Designing a minibinder against a Haloferacaceae FkbM methyltransferase domain

The site on this methyltransferase FkbM domain-containing protein from Haloferacaceae sets isoleucines and valines among polar and charged side chains. A binder has to cover the hydrocarbon without burying unpaired charges. All structures and binding changes here are computed predictions, not measurements.

Target sequence: MVPWQTPSKKSAYEQALIRTIRREVKTGDSVTVVGGGNGISSVAAAKQAGPSGTVRVYEGSEERTEIIRNVFDINDVSNRCEISHGVVGPSISVEGNDDMAESIDPRSLAECDILELDCEGSEVTILKEMNIRPRIVIVETHAHFDAPAALVREILNERGYSVTHEAIDDPTRGIKILTAVRK

Starting binder, 66 residues: MTQEEIEEKVRKRFLKLGIKLTDKEIKNYIRTRLPGLTVDQFLANTVVDAFRAAKDKEYLKYILGQ

The predicted pose of the binder on its target:
């Protein structure tokens, strides 16, 4: 009934994801975000990492990169946040993104301290193929895609990570946030 | 961040998209959209709100409490 009063209250800004970022990101961390959303988790990461930290975002939609760039600007973090118009994962990623998006091989991802994945199904592929070993991996899992939480946990464990935290972000869509620490 | 700084950021963001808000509209917008959020979250919402409001005048009326 009251969507107009607080229309984004429960899931608007990824509340569980933001709490996770604030808990796990340390001063000076380099953070890579795959799937940019509206940029707020990246802002939280940039602020938590401080002036010596960096954030790199991959987002496949040109329109969304524009939004994210403006979100960085209004929150005064543009000088340490970069955004690439690109999709990390197999070539099928172009179908849901605009024609200008660069296709990025997960094997080519640069090392980072924190890797955040929210790319609606590519998470499993990225985790299996990446050559990097971030200190922390944060994954938004989707029960309705090919990345259910149980499968993601198994892959993280196989890759030498311990899943230390699980939060529910959107119970109506089966969205959970997993936090994994490198063993 | 002071209330005045937040109001100025809101004004500038909507103006960037051709939407001129009165002081009263800005105060109503903040009163409606800030509760339950941190300032960073609210400011991210402001970017999205302005972008959407530039394309949808009924949405603009809604976020201004009209």

Each round mutates the parent, the best design so far. Mutations are always in the binder, and the residues they contact are the target's.

Round 1 is K9L+Q41N+L43V+F51P. Binder K9 engages target I74 and D76, Q41 meets Q15, I18 and I40, L43 rests on I74, and F51 grazes E63 and I67. Together the mutations give a severely compromised predicted affinity. No reliable placement emerges, perhaps because a salt bridge is lost and proline disrupts helix 3.

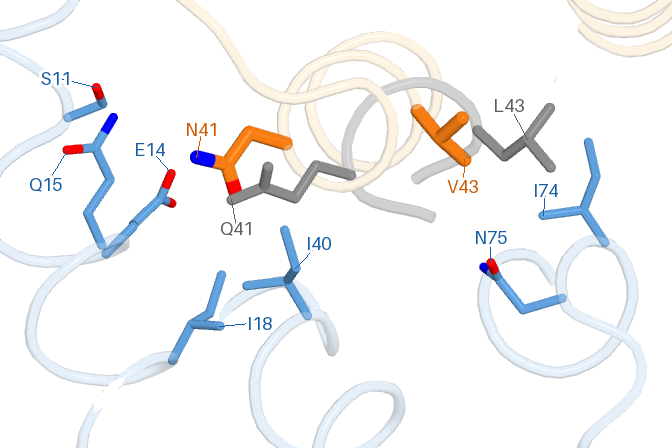
Q41N+L43V near target Q15, I18, I40 and I74, with old side chains gray, new ones orange and target residues blue. The close-ups each come from a single predicted structure, whose polar contacts are dashed; a bond that most other predictions lack is treated as absent in the text.

Round 2 is K9R+K16L+L37N+L43I. Binder K9 and L43 share target I74, K16 hydrogen-bonds to N70, and L37 brushes Y13. This form is predicted to perform far worse than the parent. Its position is uncertain, and the missing hydrogen-bond donor at 16 is one possible cause.

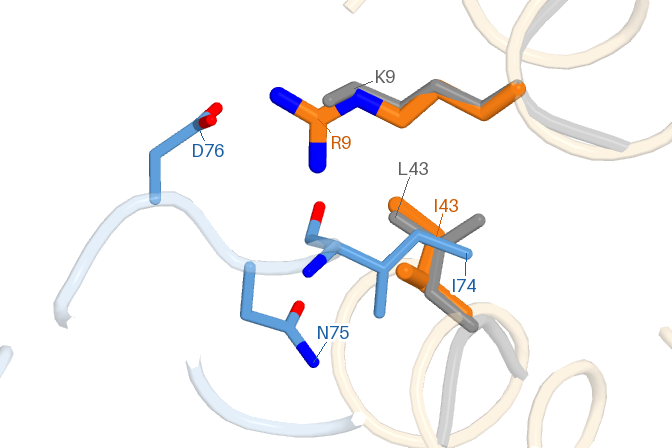
K9R+L43I overlaid on the parent's pose, beside target I74, N75 and D76.

Round 3 is R33K+Q41F+K55N+Y59I. Binder R33 skims target P7, Q41 hydrogen-bonds to Q15, K55 pairs with E63, and Y59 has no regular partner. Set against the parent, its modelled binding is far inferior. Docking is unresolved; phenylalanine may crowd the site, and asparagine cannot keep the salt bridge.

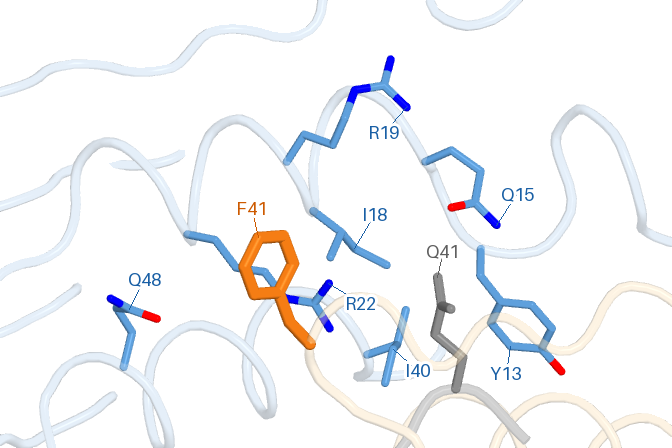
Q41F overlaid on the parent's pose, near target Q15, I18 and I40.

Round 4 is L37E+T38L+L43I+Y62D. Binder loop residues L37 and T38 graze target Y13 and R22, L43 meets I74, and Y62 hydrogen-bonds to the Q5 backbone. The set sharply lowers predicted affinity. There are no trustworthy new contacts to explain why.

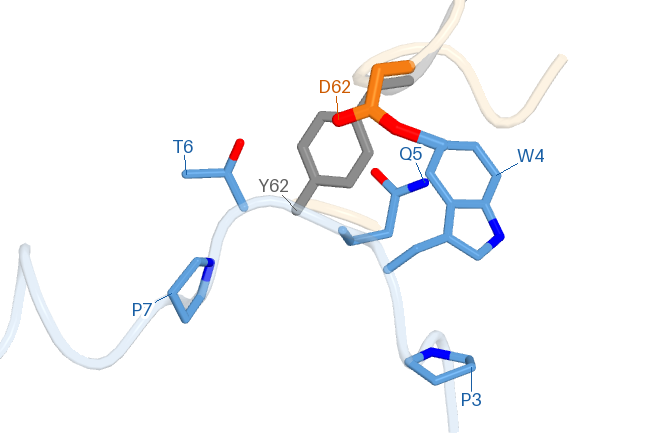
Y62D beside target W4, Q5 and T6.

Round 5 is K9L+L43F. Both old side chains lie against target I74, and K9 also bonds to its backbone and pairs with D76. This form is expected to perform much worse than the parent. It finds no settled position, suggesting that added hydrocarbon cannot replace lysine's polar bonds, or that the ring is too bulky.

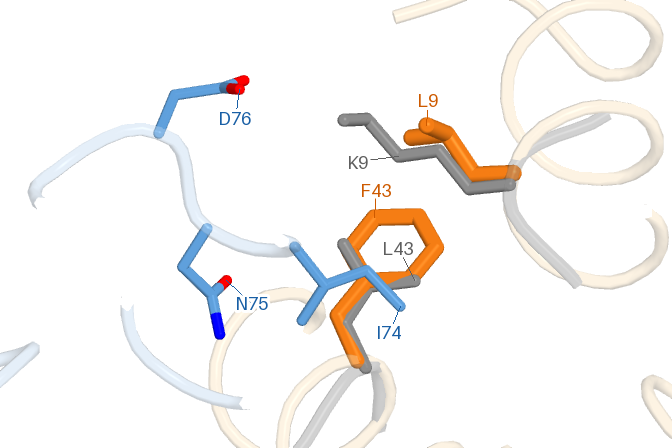
K9L+L43F overlaid on the parent's pose, beside target I74 and D76.

Round 6 is D40V+K55R. On helix 3, binder D40 lies against target I40 and V43, while K55 pairs with E63. Computed binding is far inferior to the parent's. Placement is doubtful. Arginine retains the charge, so suspicion leans toward losing aspartate, which often stabilizes a helix's first turn.

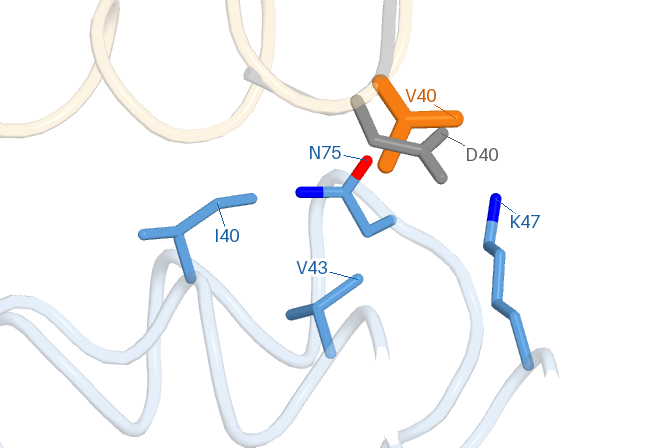
D40V overlaid on the parent's pose, near target I40, V43 and K47.

Round 7 is K9Q+T38I+N45A+V48T. Binder K9 pairs with target D76, T38 and V48 brush R22 and I67, and N45 lacks a consistent contact. These mutations leave predicted affinity badly compromised. No clear arrangement results, and losing the charge at 9 may contribute.

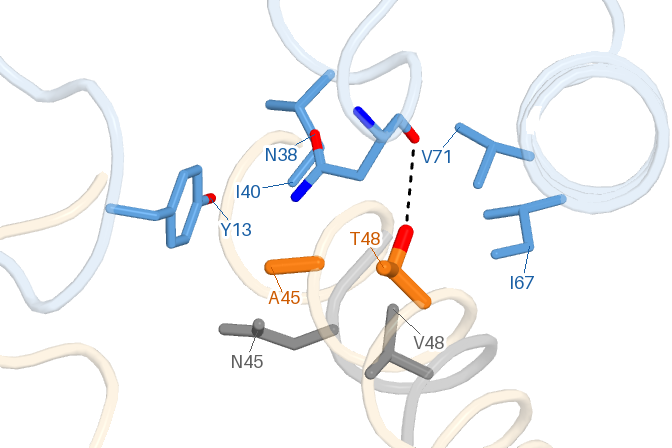
V48T+N45A near target N38, I40 and I67.

Round 8 is R33N+L43K+V47G+Y59F. Binder R33 skims target P7, L43 meets I74, V47 nestles among N70, V71 and I74, and Y59 is unengaged. The modelled form performs far worse than the parent. It does not dock convincingly, plausibly because glycine removes packing and lysine brings charge to a nonpolar patch.

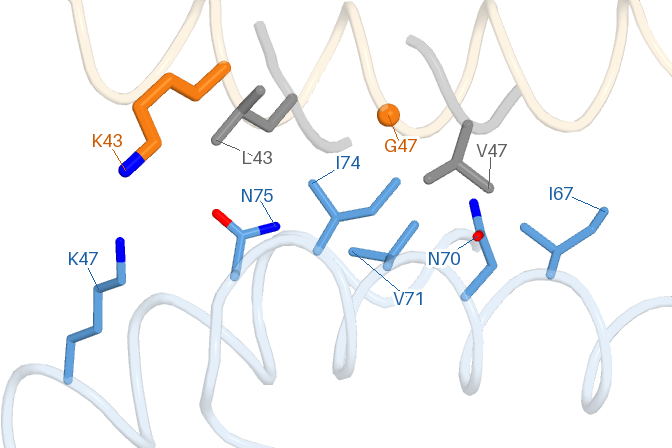
V47G+L43K near target N70, V71 and I74.

Round 9 is R33P+V47A. Binder R33 only just reaches target P7, whereas V47 covers N70, V71 and I74. Beside the parent, predicted binding proves greatly inferior. The complex is ill-defined; alanine could leave a cavity, or proline could distort helix 2.

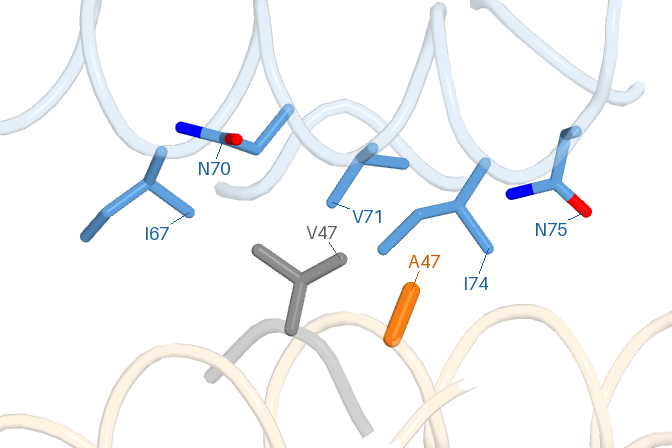
V47A facing target N70, V71 and I74.

Round 10 is K16L+Q41V+L43Y+V47I. Binder K16 and Q41 hydrogen-bond to target N70 and Q15, while L43 and V47 share I74. The combination gives a much weaker computed affinity. Its geometry is unreliable, with lost hydrogen bonds and crowding both possible causes.

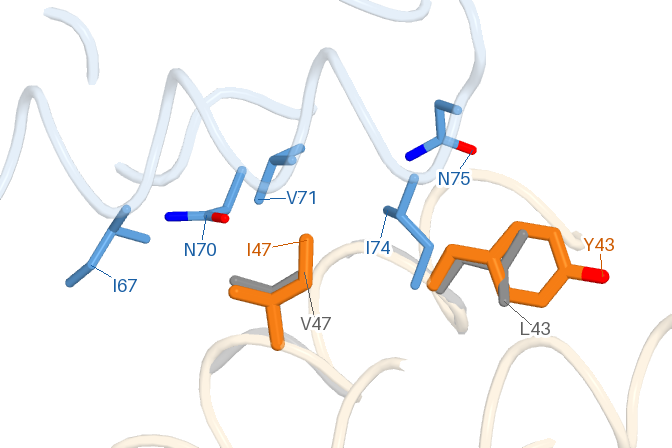
V47I+L43Y overlaid on the parent's pose, near target V71 and I74.

Round 11 is T38D+K57P+Y59V+Y62W. Binder T38 grazes target R22, K57 and Y59 have no lasting partners, and Y62 bonds to the Q5 backbone. This form is predicted to perform far better than the parent and replaces it. Binder D38 now forms a salt bridge with target R22, V59 meets W4, and W62 covers V2 and P3, while P57 stays unengaged. Charge pairing and nonpolar contact with the target's N-terminal stretch may both help, but no mutation is isolated.

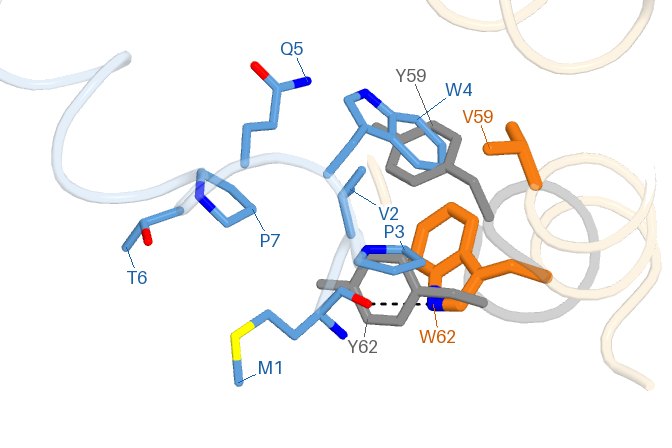
Y62W+Y59V beside target V2, P3 and W4.

Round 12 is R13M+L37Q. On helix 1, binder R13 hydrogen-bonds to target N70, pairs with D73 and leans on I74; L37 brushes S11. Modelled binding is superior, and this variant becomes the parent. Binder M13 lies against target N70 and I74, and Q37 skims P7 and K10. The binder shifts, so V47 gains target I67 and D40 loses V43. Methionine may suit this partly nonpolar surface despite the lost salt bridge, though either mutation could drive the gain.

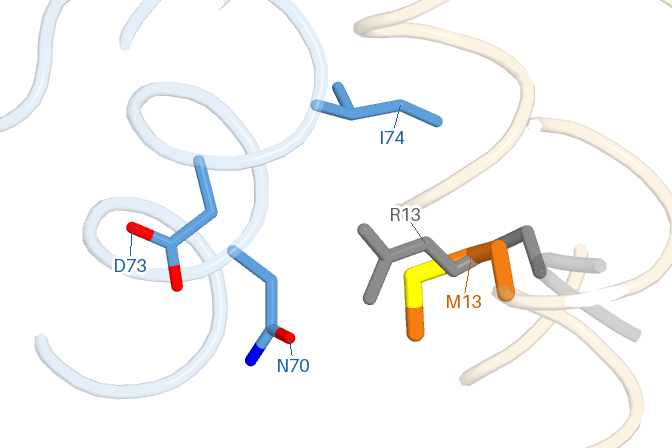
R13M beside target N70, D73 and I74.

Round 13 is R33H+D40E. In this parent, R33 rests on target P7, while D40 pairs with K47 and makes a backbone hydrogen bond to N75. Predicted affinity is roughly conserved, and the parent stays. Binder H33 lets go of P7, while E40 keeps both polar interactions and adds packing against target V43 and N75. Either acid seems to serve, although a gain and a loss might cancel.

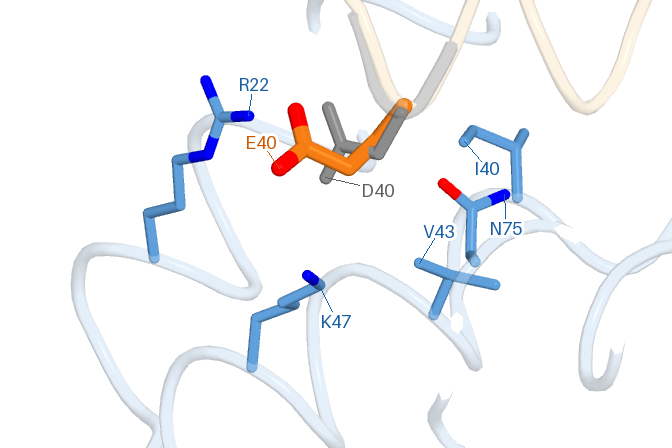
D40E near target V43, K47 and N75.

Round 14 is M13R+D38W+R52L+V59W. Binder M13 covers target N70 and I74, D38 pairs with R22, R52 lies on W4, and V59 no longer holds a contact. This form is expected to perform far worse than the parent. Its placement is unresolved. Arginine at 13 was compatible with round 11's gain, so losing the R22 pairing or the W4 contact may matter more.

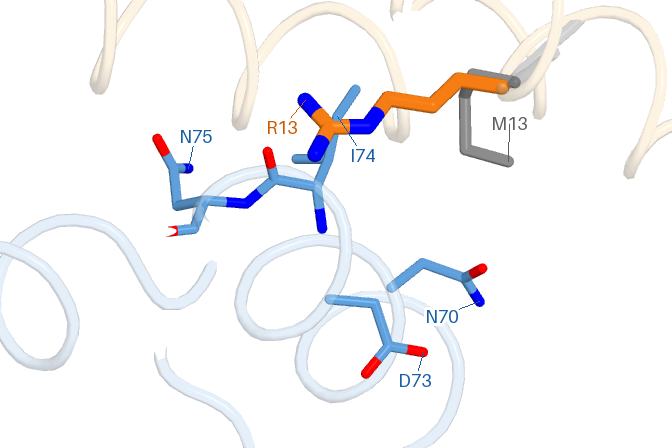
M13R overlaid on the parent's pose, beside target N70, D73 and I74.

Round 15 is M13L+R33L+L43V+K55L. Binder M13 and L43 share target I74, R33 meets P7, and K55 pairs with E63. Against the parent, computed binding is far inferior. No dependable complex forms; the lost charge pair or the shorter side chain at 43 could be responsible.

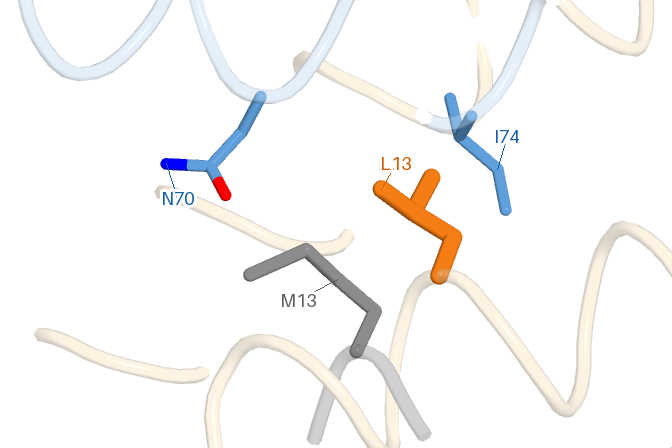
M13L beside target N70 and I74.

Round 16 is L43Y+N45G+V47A+R52T. Binder L43 meets target I74 and N75, N45 brushes N38, V47 spans I67, N70, V71 and I74, and R52 rests on W4. The mutations heavily compromise predicted affinity. The binder has no clear seat, possibly because helix 3 loses both fit and rigidity.

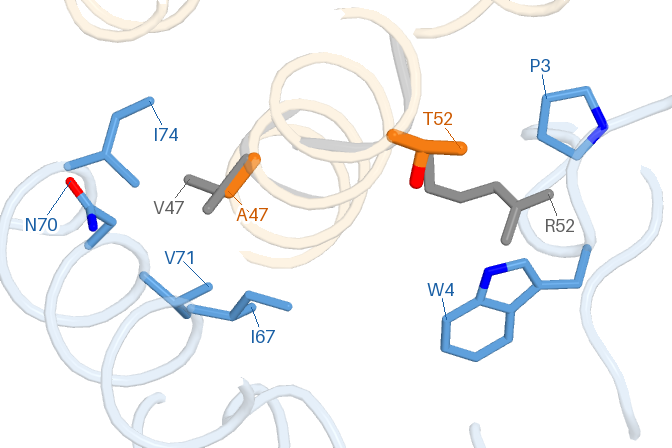
V47A+R52T overlaid on the parent's pose, near target W4, I67 and V71.

The best design comes from round 12 and carries R13M+L37Q+T38D+K57P+Y59V+Y62W. Its interface is confidently modelled, and its predicted binding is far better than the starting binder's.

Final sequence: MTQEEIEEKVRKMFLKLGIKLTDKEIKNYIRTRLPGQDVDQFLANTVVDAFRAAKDPEVLKWILGQ

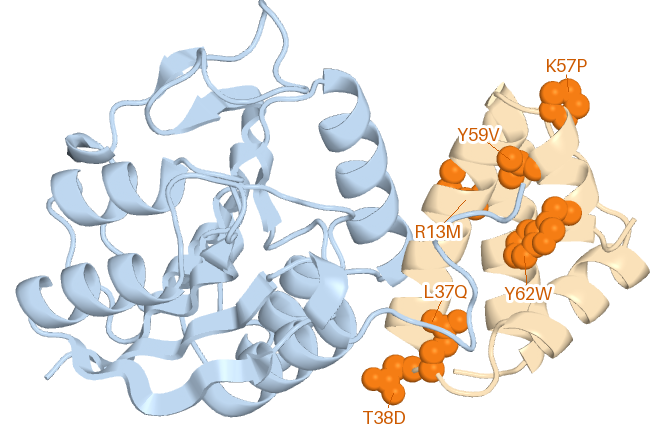
The final complex, with the target pale blue, the binder pale orange and the mutated side chains as orange spheres.

The predictions favor a closely fitted nonpolar face on helix 3, with binder L43, A44, V47 and F51 covering target I40, I67, V71 and I74, and Q41 lying against I18 and I40. Helix 1 adds M13 on target I74 and K16 as a hydrogen-bond donor to N70. Around this core they favor complementary charges: lysines at binder 9 and 55 for target D76 and E63, aspartate at 38 for R22, and either acid at 40 for K47. Binder R52 and W62 offer large side chains to target W4 and T6.

They disfavor variants that resize binder 43 or 47, replace the lysines at 9, 16 or 55, or put glycine or proline in helix 3. Every round combines mutations, so these preferences are inferences from groups of changes.